Client: The target is a PE domain-containing protein from Nocardia: MPDNRHEPILPIPADLYRQTGRLYDRIIEFRDELNRIRSGHFDLADSPQSLAVDDLGEPIRPIDANSAALDALDKAEDQLGQVERAVDEARRFSGRLKLTDQADQQREGRLARQRRTERTR

The starting nanobody is: EVQLVESGGGLVQPGGSLRLSCAASGFDFRVYAMAWFRQAPGKEREGVSGIRTYDGKTYYADSVKGRFTISSDNAKNTVYLQMNSLRPEDTAVYYCARIHSLFSVSTGYTPNVYWGKGTLVTVSS

Co-folded model of the target and the binder:
Amino acid sequence: MPDNRHEPILPIPADLYRQTGRLYDRIIEFRDELNRIRSGHFDLADSPQSLAVDDLGEPIRPIDANSAALDALDKAEDQLGQVERAVDEARRFSGRLKLTDQADQQREGRLARQRRTERTR
Amino acid sequence: EVQLVESGGGLVQPGGSLRLSCAASGFDFRVYAMAWFRQAPGKEREGVSGIRTYDGKTYYADSVKGRFTISSDNAKNTVYLQMNSLRPEDTAVYYCARIHSLFSVSTGYTPNVYWGKGTLVTVSS
Repeated sequence: MPDNRHEPILPIPADLYRQTGRLYDRIIEFRDELNRIRSGHFDLADSPQSLAVDDLGEPIRPIDANSAALDALDKAEDQLGQVERAVDEARRFSGRLKLTDQADQQREGRLARQRRTERTR
Repeated sequence: EVQLVESGGGLVQPGGSLRLSCAASGFDFRVYAMAWFRQAPGKEREGVSGIRTYDGKTYYADSVKGRFTISSDNAKNTVYLQMNSLRPEDTAVYYCARIHSLFSVSTGYTPNVYWGKGTLVTVSS
């Protein structure tokens, strides 16, 4: 018979669903933080005479640098929205999964054997 | 606290016009998009139009293109929906919404949307 001692210990689908839910919450937090940063750049746009640019790169006017930052942040917001939707879609299916009773019993047996092996002296 | 207050709904004959307003407060109007959704009796809420307040980019559902115009007055934190050439199938409760991106209007994906109370538009003879 084939030796199955190398079979991986399966994750519980409900745990993955919860992890994905925490990831979703972090994405929402990132979108809110992004909007706070964009608010700051909008404030700077209202006071362009307050801005200067260092001389470490290619020349650019301060107002153009600020506009370029806002353009990039707008693209980031759109991309984060796409990520949020994809993670939510994954959660819709992930939340329906569970291990069979047999797979769950096998998983518990593998964990018990692993604990005994790790406790040698 | 985010607040969205719609006004301008009412009864109008087919072919008529209405202008809806939504006064927004409690957030930075410049960093969100604003939208109109509608819900007809017995139907799911659907996206109508949206506007990105900071650059004026807009979205329109195919069923309203050419008849409805969304606009904003950023100094007043207010978004408008000008509805022309109204049809009986435009009858619905119209909701103002704060959204992150115009994608929410086109797909109906709205898990983080703040909603107004709605204003009823009835198009009938």

Consultant: Every structure and binding outcome discussed here is a computational prediction, not a measurement.

Client: With each chain numbered sequentially, the first step is R30->H in the binder's CDR1. What happens?

Consultant: The substitution is predicted to destabilize the complex. R30 lies against the target's F42 and forms salt bridges with its D43 and D46. Histidine is shorter and mostly uncharged, so it probably cannot serve that acidic patch. The variant has no reliably modelled position on the target, and the starting design remains the current lead.

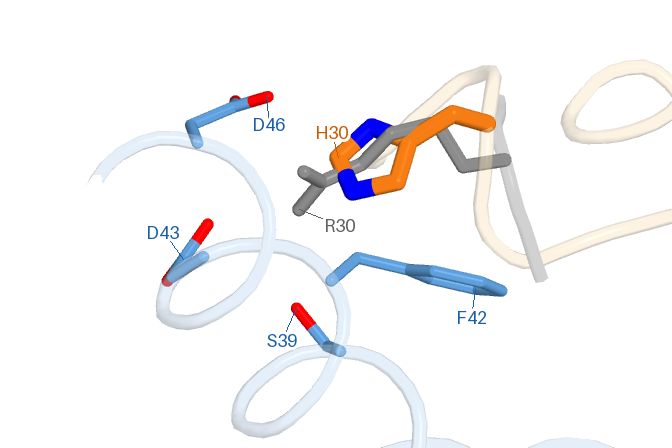
R30->H near target S39, F42, D43 and D46, with the old side chain in gray, the new one in orange and target residues in blue. These views use one predicted model apiece and draw its polar contacts as dashes; the text counts only contacts that most of the models share.

Client: What about V31->N in CDR1 together with Y109->T in CDR3?

Consultant: That pair is a predicted loss. V31 nestles among the target's N35, R38, S39 and F42, while Y109 hydrogen bonds to target E84 and rests along E84, R85 and D88. Asparagine makes a nonpolar contact polar, and threonine lacks tyrosine's reach. Either could be responsible, and the variant's placement is too uncertain to show new contacts.

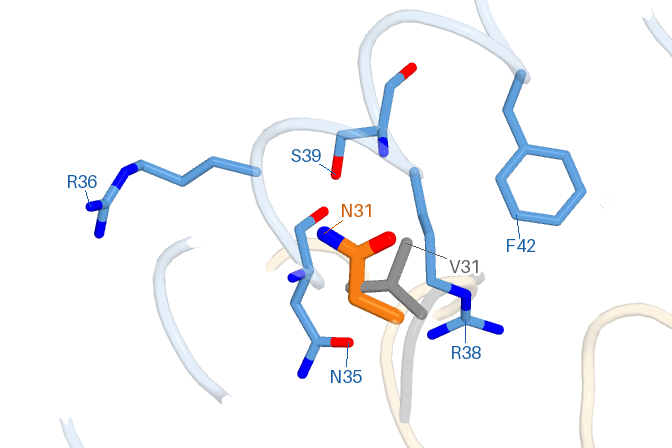
V31->N, overlaid on the earlier design's pose, with target N35, R38, S39 and F42.

Client: How does R30->G fare alongside Y54->S in CDR2?

Consultant: It is inferior by the score, with no dependable pose. Glycine removes the side chain that pairs with the target's D43 and D46. Serine removes the ring that lies against target F42 and D74 and carries a hydroxyl to D74. Both plausibly thin out this end of the interface, though their effects cannot be separated.

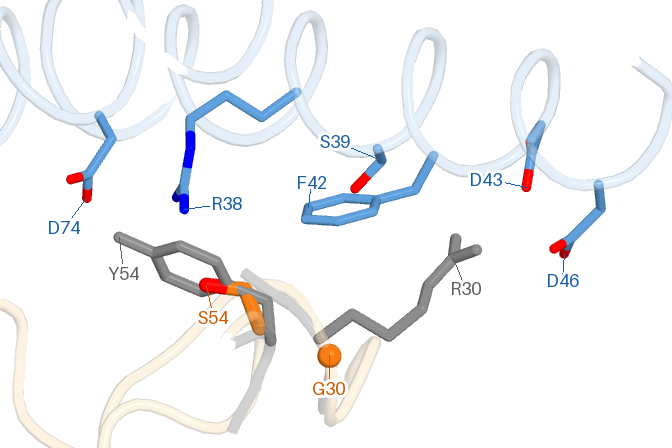
R30->G and Y54->S, overlaid on the earlier design's pose, with target F42, D43, D46 and D74.

Client: And Y109->F on its own?

Consultant: This variant is predicted to bind more weakly. Phenylalanine keeps the ring but lacks the hydroxyl, so it cannot make tyrosine's side-chain hydrogen bond to the target's E84. No trustworthy arrangement emerges, but so small a change suggests that the polar tip matters among these charged residues.

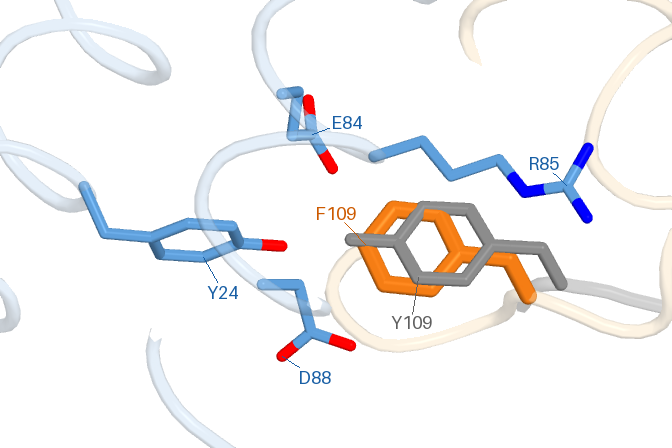
Y109->F with target Y24, E84, R85 and D88.

Client: What does N112->W in CDR3 do?

Consultant: It gives a predicted loss. The binder's N112 hydrogen bonds to target Y24 and E84 and touches target I28. A small amide can both donate and accept hydrogen bonds, whereas tryptophan only donates and needs much more room. A poor fit is my inference, since the model cannot place this variant with confidence.

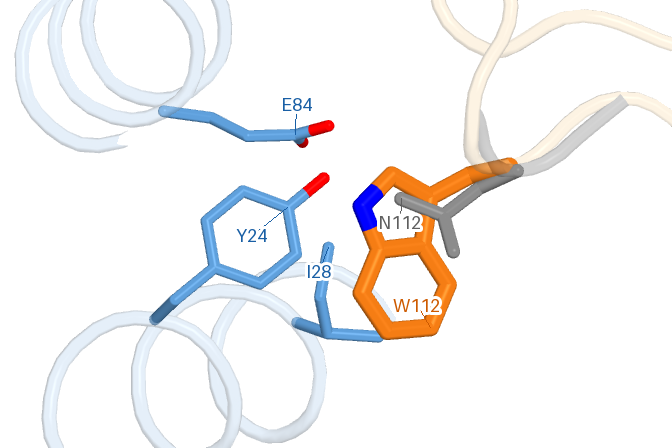
N112->W, overlaid on the earlier design's pose, with target Y24, I28 and E84.

Client: The next step is V31->Q. How does it compare?

Consultant: By the score, it is inferior to the current lead. Valine fits against the target helix from N35 to F42, with its backbone hydrogen bonded to target R38. A longer, polar glutamine may disturb that close approach, although where it would sit is unresolved.

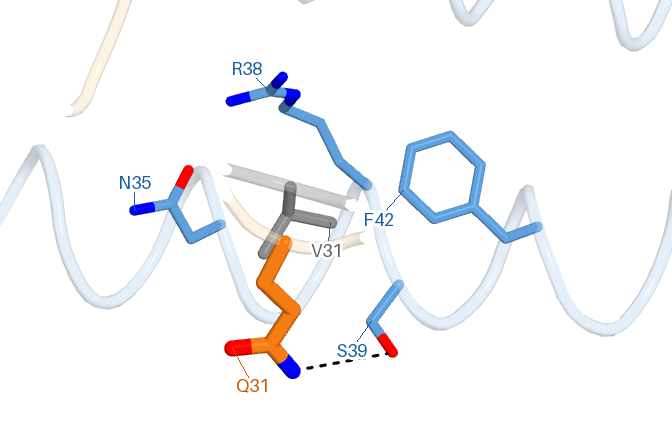
V31->Q with target N35, R38, S39 and F42.

Client: What about its CDR1 neighbour, with Y32->L?

Consultant: Weaker binding is predicted. The binder's Y32 only grazes the target's D32 and N35, and the leucine variant has no reliable pose, so the contacts do not explain this result.

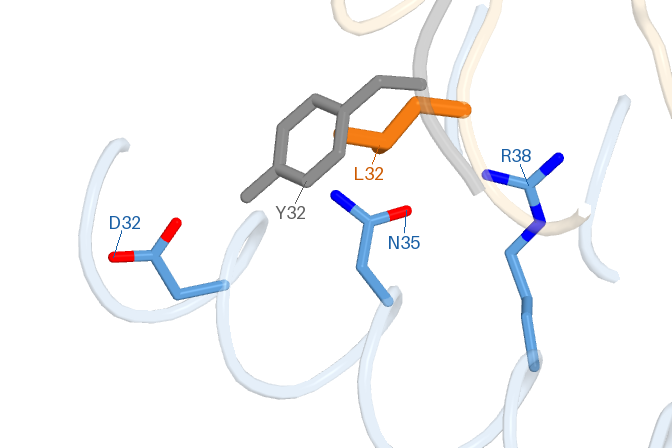
Binder substitution Y32->L with target D32, N35 and R38.

Client: Suppose V31->L comes with F103->V in CDR3?

Consultant: Together they are predicted to destabilize the complex, and the binding geometry is left uncertain. Leucine stays nonpolar but may be too large for valine's place beside target R38 and F42. Valine at binder position 103 gives up the aromatic face that rests on target R85. Neither substitution can be blamed alone.

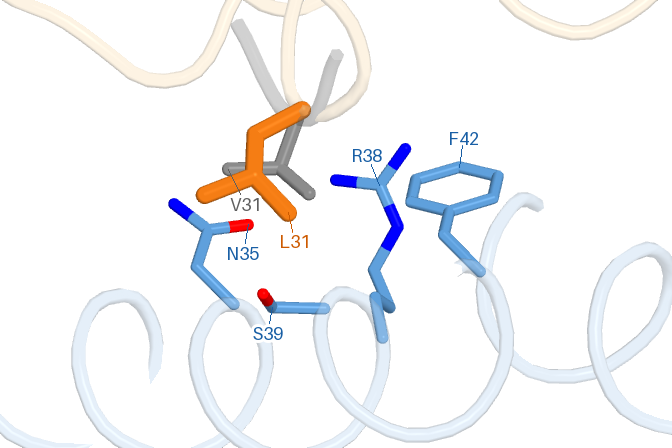
V31->L with target N35, R38, S39 and F42.

Client: How does Y54->H in CDR2 turn out?

Consultant: It is a predicted gain, and this variant becomes the current lead. Like tyrosine, histidine lies against the target's F42 and hydrogen bonds to its D74, but it no longer packs against D74. Elsewhere, binder F103 picks up contact with target G81. A smaller polar ring may fit more comfortably between an aromatic residue and an acid.

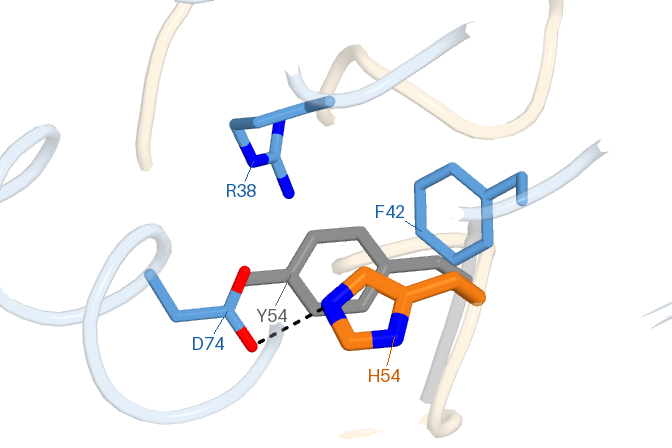
Y54->H with target R38, F42 and D74.

Client: From that design, what follows from R30->S with H54->L?

Consultant: A large predicted loss follows, with no convincing pose. Serine cannot replace the salt bridges from R30 to target D43 and D46. Leucine might still touch target F42, but its side chain cannot hydrogen bond to D74. The result fits the earlier losses on replacing R30, though the share due to each substitution is unknown.

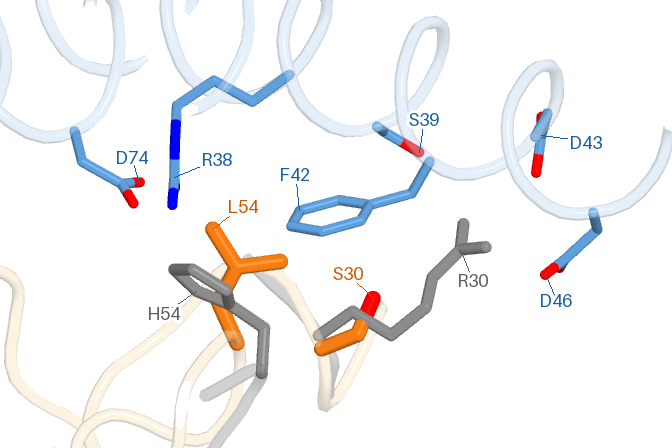
R30->S and H54->L, overlaid on the earlier design's pose, with target F42, D43, D46 and D74.

Client: What is the outcome of T107->W in CDR3?

Consultant: The design is predicted to bind more weakly. In the current lead, T107 sits against the target's R85. The much larger indole may crowd that spot, but the variant is not placed well enough to confirm it.

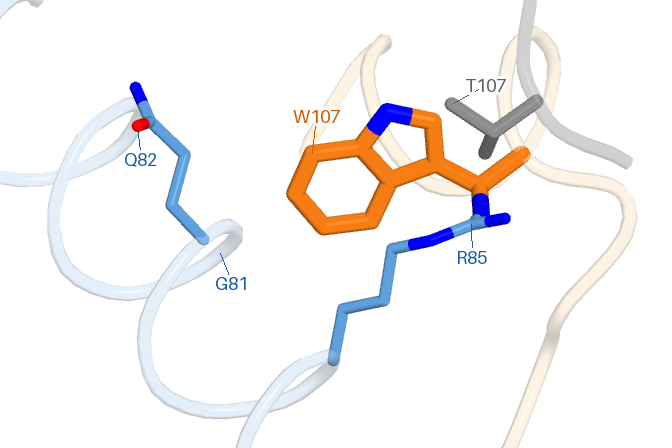
T107->W with target G81, Q82 and R85.

Client: And T107->S combined with P111->F, also in CDR3?

Consultant: That combination is far inferior by the score. Serine drops a methyl group from the residue touching target R85. P111 only brushes target Y24 and E84, and phenylalanine would put a large nonpolar ring near acidic side chains. Either might hurt, but with paired substitutions and no settled pose, the cause stays open.

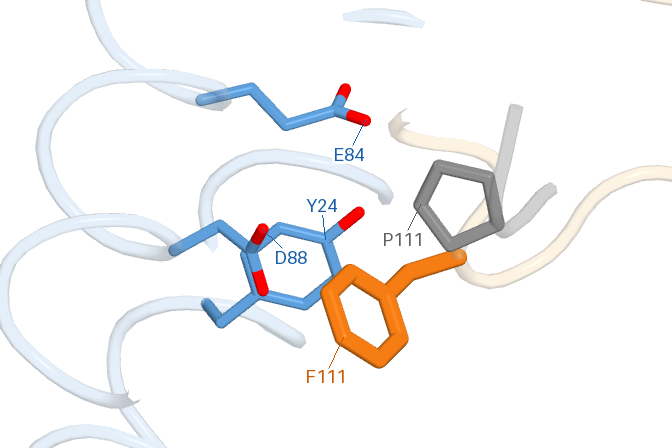
P111->F with target Y24, E84 and D88.

Client: What does Y109->H bring?

Consultant: It brings a predicted loss, so tyrosine stays. In the current lead, Y109 hydrogen bonds to target Y24 and E84 and lies along E84, R85 and D88. Histidine bonds to Y24 and D88 instead, and trades packing against R85 for Y24. Binder N112 also loses its hydrogen bond to E84. New bonds from binder H100 to target D32 and from binder S101 to target R31 apparently do not compensate. As with phenylalanine and threonine here, leaving E84 less well partnered is a plausible cause.

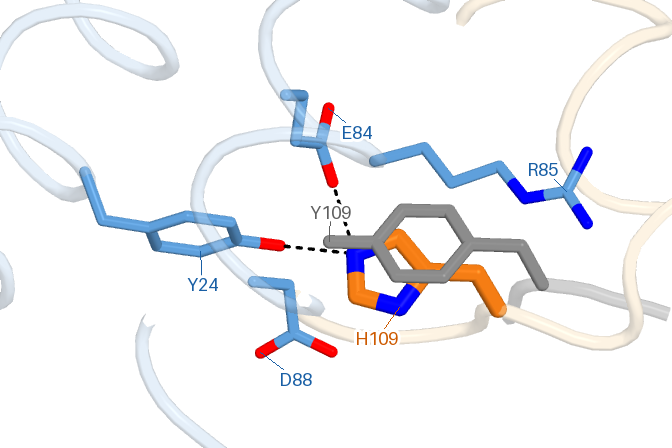
Y109->H with target Y24, E84, R85 and D88.

Client: How about H100->Y with P111->R, both in CDR3?

Consultant: This pair is predicted to stabilize the complex, and both join H54 in the current lead. Y100 keeps histidine's contacts with target R31 and E77, reaches target N35 and hydrogen bonds to target D32. Where proline hardly made contact, R111 lies against the target's Y24 and D88 and forms a salt bridge with D88, despite the nearby positive charge of target R91. Both longer side chains seem to find polar partners, so neither gets sole credit.

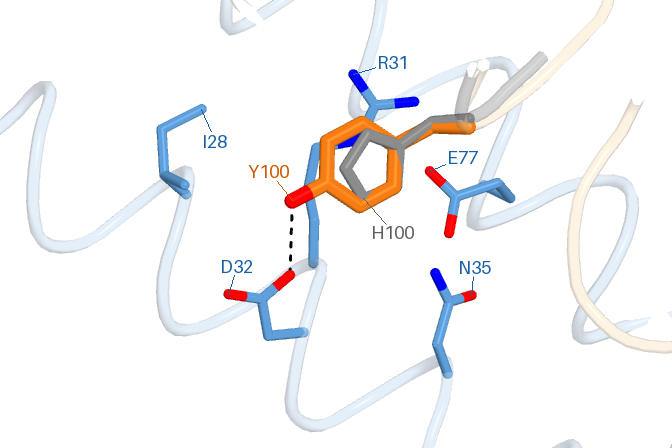
H100->Y with target I28, R31, D32, N35 and E77.

Client: What happens with S101->D in CDR3?

Consultant: The variant is predicted to bind far more tightly and becomes the current lead. Serine only skims the target's R31, E77 and D78. Aspartate forms salt bridges with target R31 and R85, which probably outweigh repulsion from nearby E77.

Contacts shift elsewhere too. Binder R30 gains a hydrogen bond to the backbone of target S39, and binder V31 gains a backbone hydrogen bond to target N35 and packing against R38. Target D74 loses its hydrogen bond from binder H54 and its packing with binder R52, but is no longer close to the like charge of binder D55.

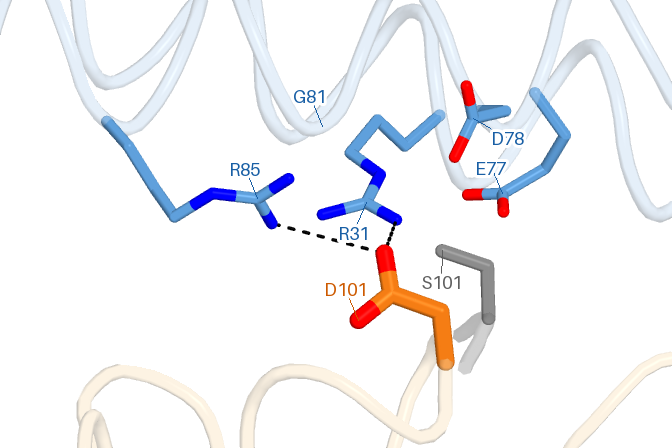
S101->D with target R31, E77, D78, G81 and R85.

Client: Which design is best overall?

Consultant: It is the one carrying Y54->H, H100->Y, S101->D and P111->R. It is far superior to the start by the score, and its interface is modelled with confidence.

Its sequence is: EVQLVESGGGLVQPGGSLRLSCAASGFDFRVYAMAWFRQAPGKEREGVSGIRTHDGKTYYADSVKGRFTISSDNAKNTVYLQMNSLRPEDTAVYYCARIYDLFSVSTGYTRNVYWGKGTLVTVSS

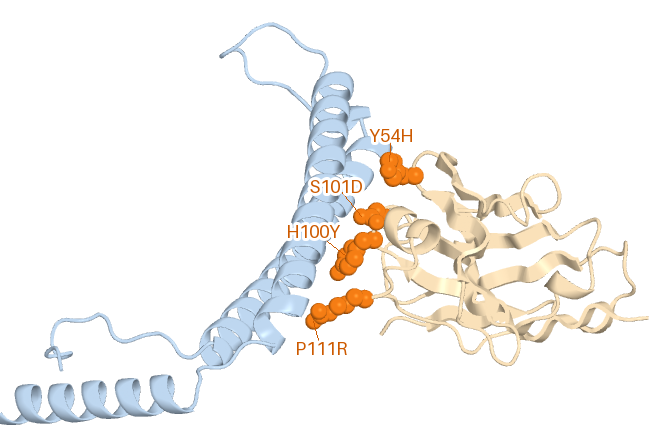
The whole final complex, with the target in pale blue, the binder in pale orange and the side chains that differ from the start as orange spheres.

Client: So what does this target want from a binder?

Consultant: The predictions favor side chains that match the local charges on its helices. In CDR3, the clearest case is an aspartate at 101, between target R31 and R85. Y100 and R111, supported only as a pair, reach target D32 and D88 respectively. Tyrosine at 109 and a small amide at 112 supply hydrogen bonds to target Y24 and E84, while F103 rests on target R85.

In CDR1, they favor arginine at 30 for target D43 and D46, and a compact valine at 31 against the helix, with binder D28 bonding to target S39. In CDR2, R52 pairs with target D74, and histidine at 54 offers a small ring to target F42, though its bond to D74 is absent from the final model.

The predictions argue against removing the charge at binder position 30, lengthening V31 or making it polar, and replacing Y109 at the expense of its bond to target E84. They also disfavor tryptophan at binder positions 107 and 112, and leucine at 32. Added size appears most useful where it brings a polar or charged group to a suitable partner.